The target was a bacterial SnoaL-like domain-containing protein.

Target sequence: MSAAANKALVLAFYQQAFNDGRPEQAAVHLGTTYTQHNPGAPDGAEGFIGYVHWLRGQFPELHLDIKRAIAEDDLVVTHSNLHLKPGDLGMAVADLWRVADDKIVEHWDVVQEVPEKSSNDNTMF

Starting binder sequence: SSKSIAELERELEQAYRDISRAFERLMAVSKRDRRRYARALREFKRRVRRYVAVLSELDEARAQ

Backbone model:
Amino acid sequence: MSAAANKALVLAFYQQAFNDGRPEQAAVHLGTTYTQHNPGAPDGAEGFIGYVHWLRGQFPELHLDIKRAIAEDDLVVTHSNLHLKPGDLGMAVADLWRVADDKIVEHWDVVQEVPEKSSNDNTMF
Amino acid sequence: SSKSIAELERELEQAYRDISRAFERLMAVSKRDRRRYARALREFKRRVRRYVAVLSELDEARAQ
């Protein structure tokens, strides 16, 4: 599958799980294995489904705003603002996704709270 | 199962809350405590499977 197709898959997957609140439907796009490197979530489709539902239970109005994505070879990077509550400054999220055989099989991320104060006039996005 | 849509909706809500409780218990266990972590992980996954099963059943009932 092309890098462009991998990017489209990841974007649709991420939107479906987080914004549509359908992680179990999104999980059809996960491979037989799904290796999670975020220490806050377990491996596998069940780990993903449960984690998303827990997070949405804590923050029922959460909204993922994917700002940009790039893809090369089998990797997709997403750069996003995850709003936990309407109107909050959000969480800056950089995600790395690996795609194999038209399935998402591995995930890493870095997450930073968007601070209220900044040394410049720009957002983190 | 001959459960009504209303019964399935109630079961789904309970299954959803059970995921959250099981996940919180899992987060409270150190990975270094391998037996306790393995038990908590198995329970969490069981609760996720239950939720998915009830959701599938509810979707089928609504399609009737």
């Amino acid at each position: 599958m092309s890098a462009a197709a991998n990017k489209a898959l990841v974007l649709a997957f991420y939107q479906q799980a987080f914004n549509d609140g359908r992680p179990e439907q999104a999980a059809v796009h996960l491979g037989t294995t799904y290796t999670q490197h975020n220490p806050g979530a377990p491996d596998g489709a069940e780990g993903f489904i449960g984690y998303v539902h827990w997070l949405r239970g804590q923050f029922p109005e959460l909204h993922l705003d994917i700002k940009r994505a790039i893809a090369e070879d089998d990797l997709v990077v997403t750069h996003s603002n995850l709003h936990l509550k309407p109107g909050d400054l959000g969480m800056a999220v950089a995600d790395l996704w690996r795609v194999a055989d038209d399935k998402i099989v591995e995930h890493w991320d870095v997450v930073q709270e968007v601070p209220e104060k900044s040394s410049n006039d720009n957002t983190m996005f | 199962s001959s459960k009504s849509i209303a019964e399935l909706e109630r079961e789904l809500e309970q299954a959803y809350r059970d995921i959250s409780r099981a996940f919180e218990r899992l987060m409270a266990v150190s990975k270094r405590d391998r037996r306790r972590y393995a038990r908590a992980l198995r329970e969490f996954k069981r609760r996720v499977r239950r939720y998915v099963a009830v959701l599938s059943e509810l979707d089928e009932a609504r399609a009737q």

All structures and binding outcomes described here were predicted computationally, and none was measured.

## Candidate 1: S20M+L55H

S20M+L55H was predicted to be neutral, and the starting design remained the running best. Binder S20 had only grazed target W54, whereas methionine lay against both H53 and W54. At binder position 55, histidine replaced packing against target E24 with a hydrogen bond. The new contacts brought no evident net advantage.

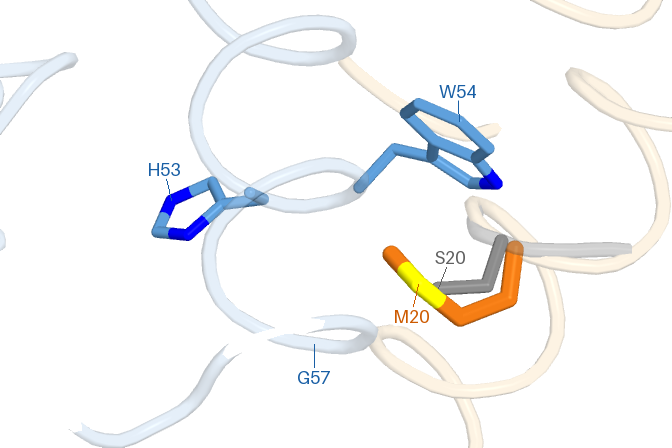
S20M beside target H53, W54 and G57, with the old side chain in gray, the new one in orange and target residues in blue. These views use one predicted model apiece and draw its polar contacts as dashes; only those that persist from model to model count as bonds in the text.

## Candidate 2: R25A+L41F

Predicted affinity rose with R25A+L41F, which became the running best. Binder L41 had rested on target P42; phenylalanine met D43 instead, while binder L26 took up contact with P42. Binder Y16 also shifted its hydrogen bonding to the backbone of target W54. Position 25 made no lasting contact, so L41F seemed the likelier cause, although neither mutation was tested alone.

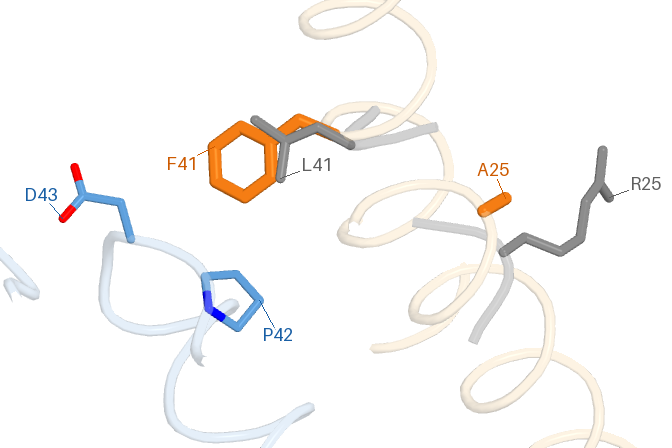
R25A+L41F, shown with target P42 and D43.

## Candidate 3: D59W

D59W was predicted to be strongly deleterious. Binder D59 had formed a salt bridge with target R22, and the uncharged tryptophan found no stable partner. Binder L55 also lost contact with R22, suggesting that the charge pair helped secure this end of the second helix.

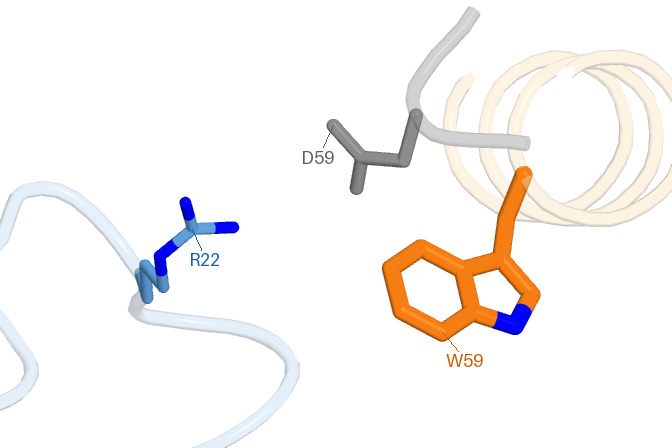
D59W, shown with target R22.

## Candidate 4: I19W

Predicted affinity fell sharply with I19W. Binder I19 had lightly touched target G50 and W54, and the mutant could not be placed reliably on the target. The space beside the target helix was probably too small for an indole ring.

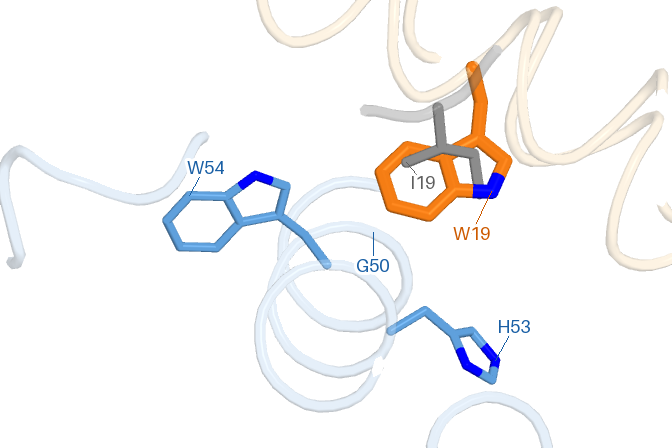
I19W near target G50, H53 and W54.

## Candidate 5: Y51R+D59A

Y51R+D59A was predicted to impair binding. Arginine at binder position 51 kept the tyrosine's packing against target H53, adding a hydrogen bond to it and a salt bridge to target E24. Alanine, however, removed the bridge to target R22. That loss may have outweighed the gains, though the two effects were not separated.

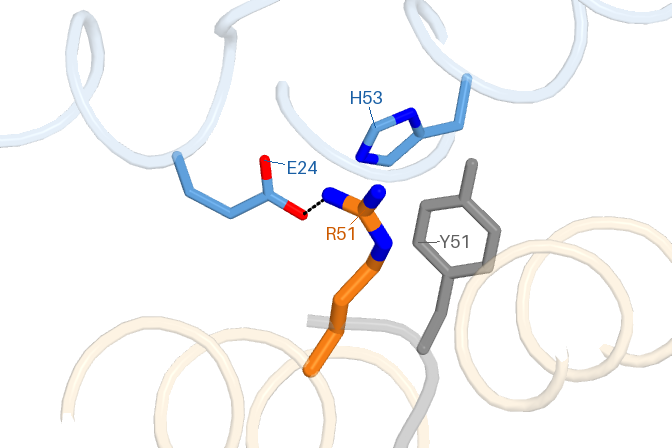
Y51R with target E24 and H53.

## Candidate 6: S20M+F41K

The pair S20M+F41K was predicted to be deleterious. Methionine again lay against target H53 and W54, but lysine lost the phenylalanine's contact with target D43 despite its complementary charge. Because S20M had appeared earlier in a neutral pair, F41K was the more plausible cause.

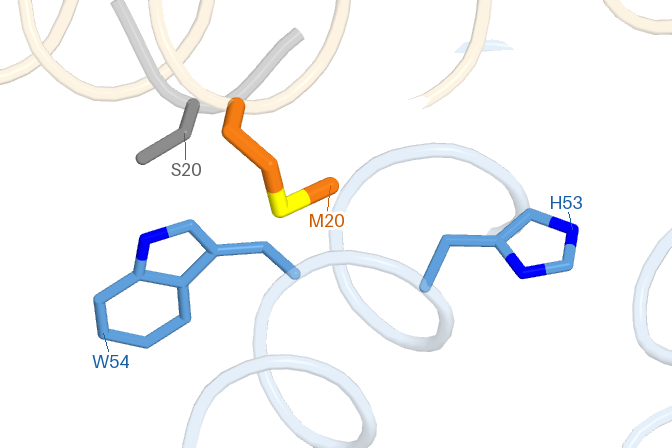
S20M next to target H53 and W54.

## Candidate 7: F41W+R49K

With F41W+R49K, predicted affinity dropped steeply, and no dependable binding mode emerged. In the running best, F41 contacted target D43 and R49 formed a salt bridge with target E46. Tryptophan may have been too bulky, or lysine a poor substitute for arginine's longer reach and broader charged group.

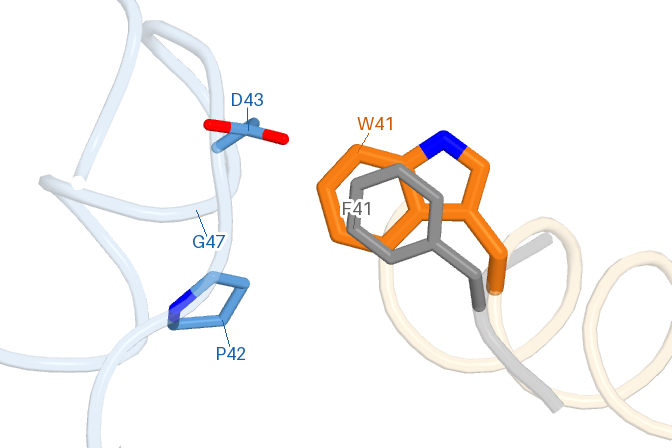
F41W with target P42, D43 and G47.

## Candidate 8: F41R

F41R alone was predicted to impair binding severely. Arginine formed a salt bridge with target D43, but the aromatic packing disappeared, as did the contact between binder L26 and target P42. This loop of the target appeared to favor nonpolar cover over charge pairing.

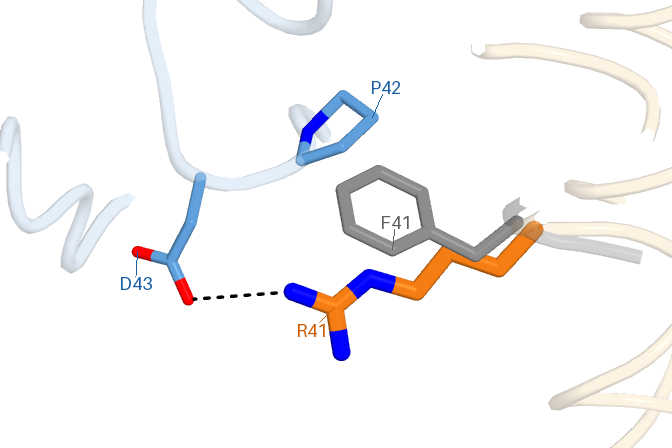
F41R beside target P42 and D43.

## Candidate 9: K45Q+Y51R

K45Q+Y51R caused a large fall in predicted affinity and left the binder's placement uncertain. The mutations removed a positive side chain lying against target E46 and an aromatic ring lying against target H53. Y51R had allowed a defined complex in candidate 5, which cast some suspicion on K45Q without isolating it.

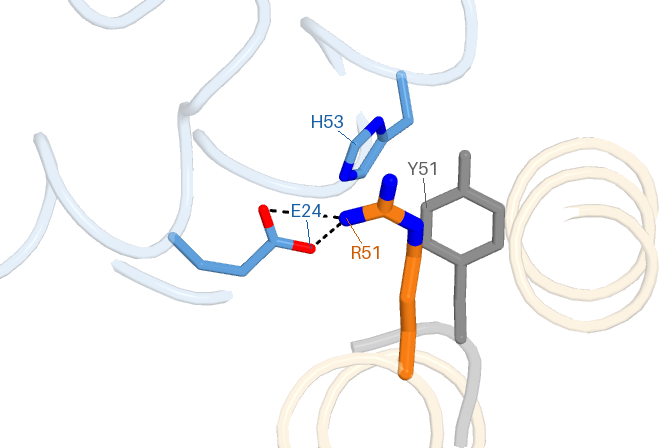
Y51R near target E24 and H53.

## Candidate 10: F23V+F41M

F23V+F41M was predicted to be highly deleterious, and yielded no credible complex. Binder F23 had nestled against target P42, Y51 and W54, a cluster of rings that valine was probably too short to span. Replacing the ring that met target D43 with methionine may also have contributed.

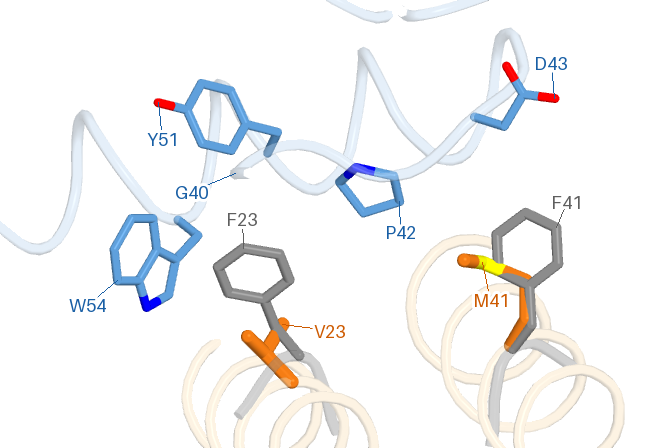
F23V+F41M laid onto the earlier design's pose, with target G40, P42, D43, Y51 and W54.

## Candidate 11: Y51T+D59E

Predicted affinity fell with Y51T+D59E. Threonine gave up the tyrosine's contact with target H53 and only brushed target E24, and the binder shifted position. Glutamate retained the negative charge but not the salt bridge to target R22, whether because of its extra length or because of that shift.

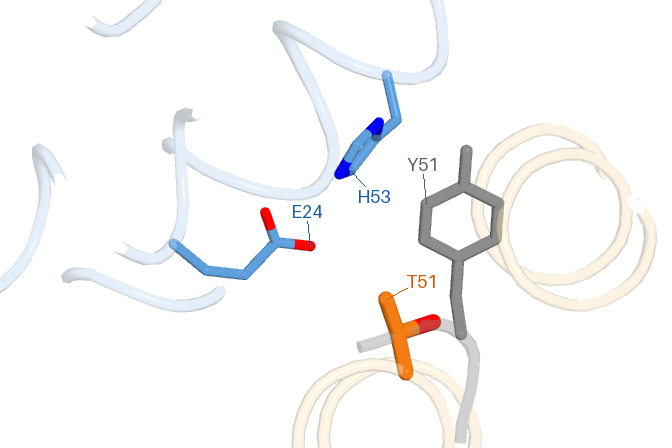
Y51T with target E24 and H53.

## Candidate 12: R17E+S56R

R17E+S56R was predicted to be beneficial and was carried forward into the running best. Neither position made a persistent contact with the target before or after mutation. The only new feature, binder D59 lying near the like-charged target E24, would ordinarily be unfavorable, so the contacts did not explain the gain.

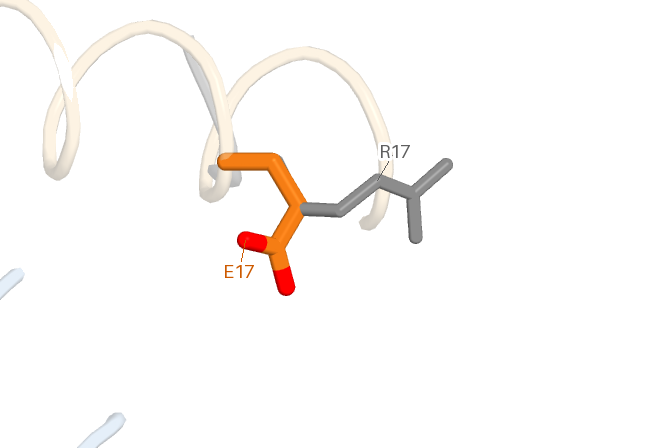
R17E, with no target residue close enough to be drawn.

## Candidate 13: K45Y+R49K

K45Y+R49K was predicted to weaken binding greatly, and the binder had no well-defined position. Both original side chains had lain against target E46, with binder R49 supplying a salt bridge. Disturbing this basic pair probably mattered, although the share due to each mutation remained unknown.

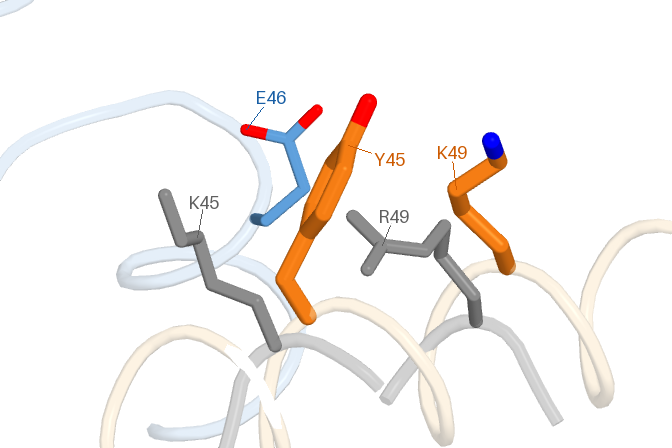
K45Y+R49K beside target E46.

## Candidate 14: Y16I

The single mutation Y16I lowered predicted affinity markedly. Binder Y16 had rested against target W54 and G57 and formed hydrogen bonds with the backbone of W54 and Q58 and the side chain of Q58. Isoleucine merely grazed target H53, presumably because it lacked both the ring's reach and the hydroxyl.

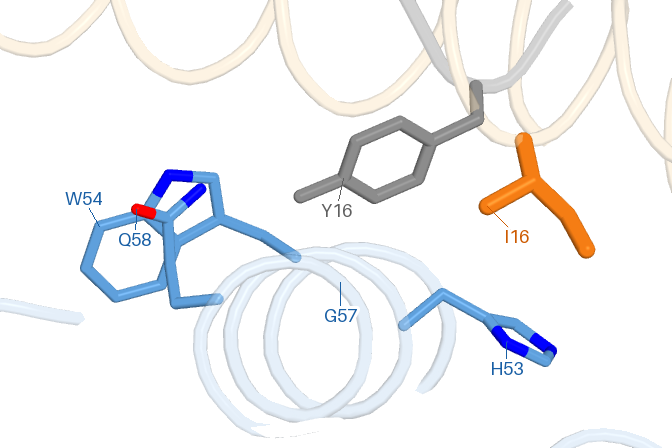
Y16I with target H53, W54, G57 and Q58.

## Candidate 15: F23L+L55K

F23L+L55K was predicted to be strongly deleterious, with no reliable arrangement of the two chains. Leucine removed the aromatic ring facing target P42, Y51 and W54, while lysine introduced a charge where binder L55 had touched target R22 and E24. As in candidate 10, the result suggested a need for binder F23 without establishing it.

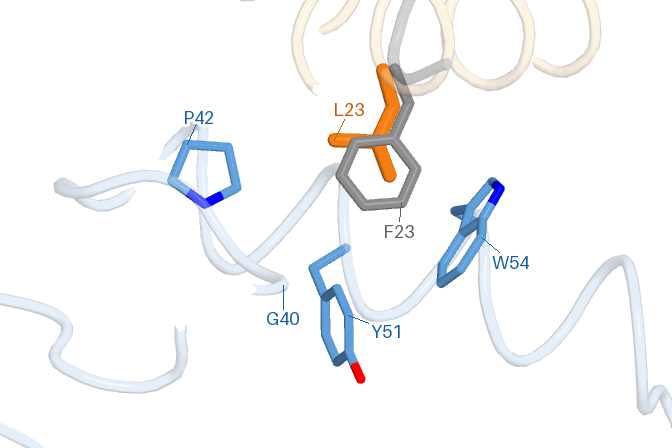
F23L near target G40, P42, Y51 and W54.

## Candidate 16: I19L

I19L was predicted to improve binding, and this candidate became the running best. Leucine kept the isoleucine's glancing contacts with target G50 and W54 and also brushed H53, while binder D59 no longer sat close to target E24. Given the result for tryptophan, the site seemed to reward a change of shape without added volume.

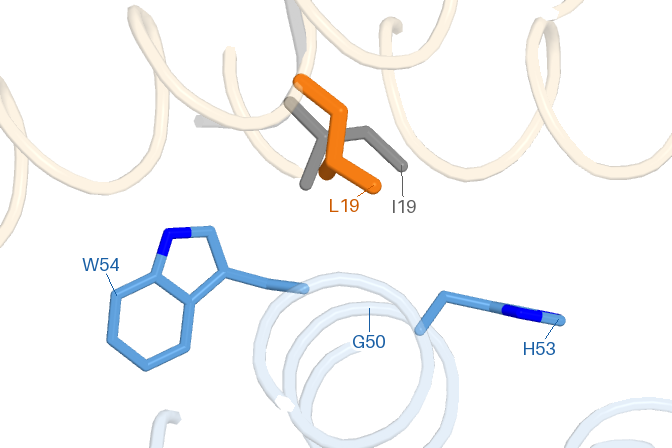
I19L beside target G50, H53 and W54.

## Candidate 17: Y16K+Y51F

Predicted affinity declined with Y16K+Y51F, and neither mutation was retained. Phenylalanine preserved the contact with target H53, but lysine reproduced none of the interactions of binder Y16 with target W54, G57 and Q58. Together with Y16I, this pointed to position 16 as the probable cause.

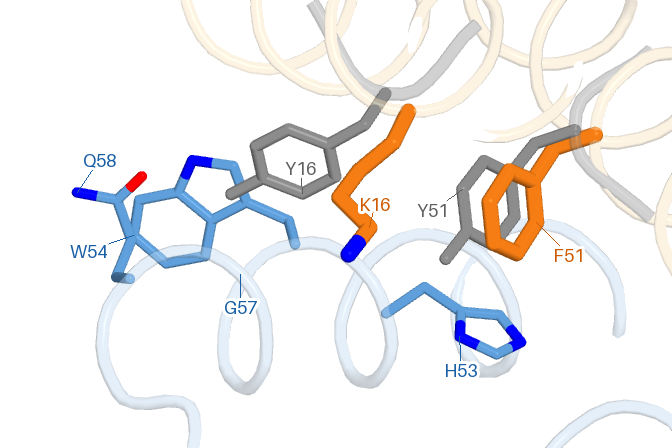
Y16K+Y51F with target H53, W54, G57 and Q58.

## The resulting design

The best design overall was candidate 16, which carried R17E+I19L+R25A+L41F+S56R. It was predicted to bind far better than the starting design, and its interface was modelled with confidence.

Final binder sequence: SSKSIAELERELEQAYEDLSRAFEALMAVSKRDRRRYARAFREFKRRVRRYVAVLRELDEARAQ

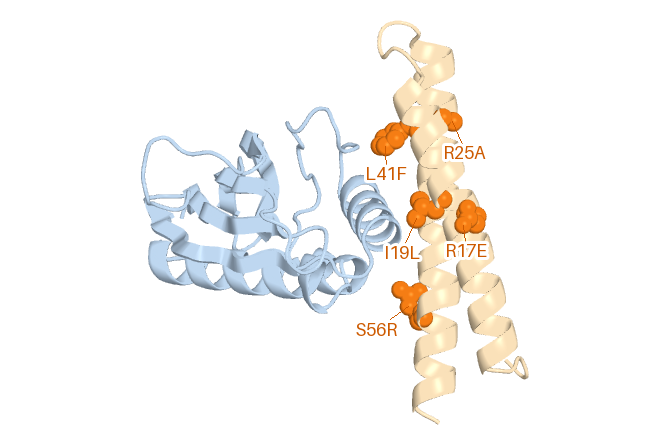
The whole final complex, with the target in pale blue, the binder in pale orange and the side chains that differ from the start as orange spheres.

On the binder's first helix, the predictions favored two aromatic anchors: tyrosine at 16, for packing and hydrogen bonding around target W54, G57 and Q58, and phenylalanine at 23, against target P42, Y51 and W54. Between them, position 19 did best with leucine and poorly with bulky tryptophan. Binder S20 added a hydrogen bond to target W54, and binder L26 covered target P42.

On the second helix, the predictions favored K45 and R49 beside target E46, an aromatic ring at 51 against target H53, and aspartate at 59 paired with target R22. Phenylalanine was preferred at binder position 41, although its contact with target D43 was not prominent in the final complex. Binder F44 and V48, never mutated, supplied nonpolar packing around target G50.

The evidence for binder positions 23, 45, 49 and 51 came only from paired mutations and was correspondingly less certain. Overall, the predictions argued against replacing the aromatic anchors, crowding position 19, placing a positive charge at 41, or giving up the salt bridges to target E46 and R22.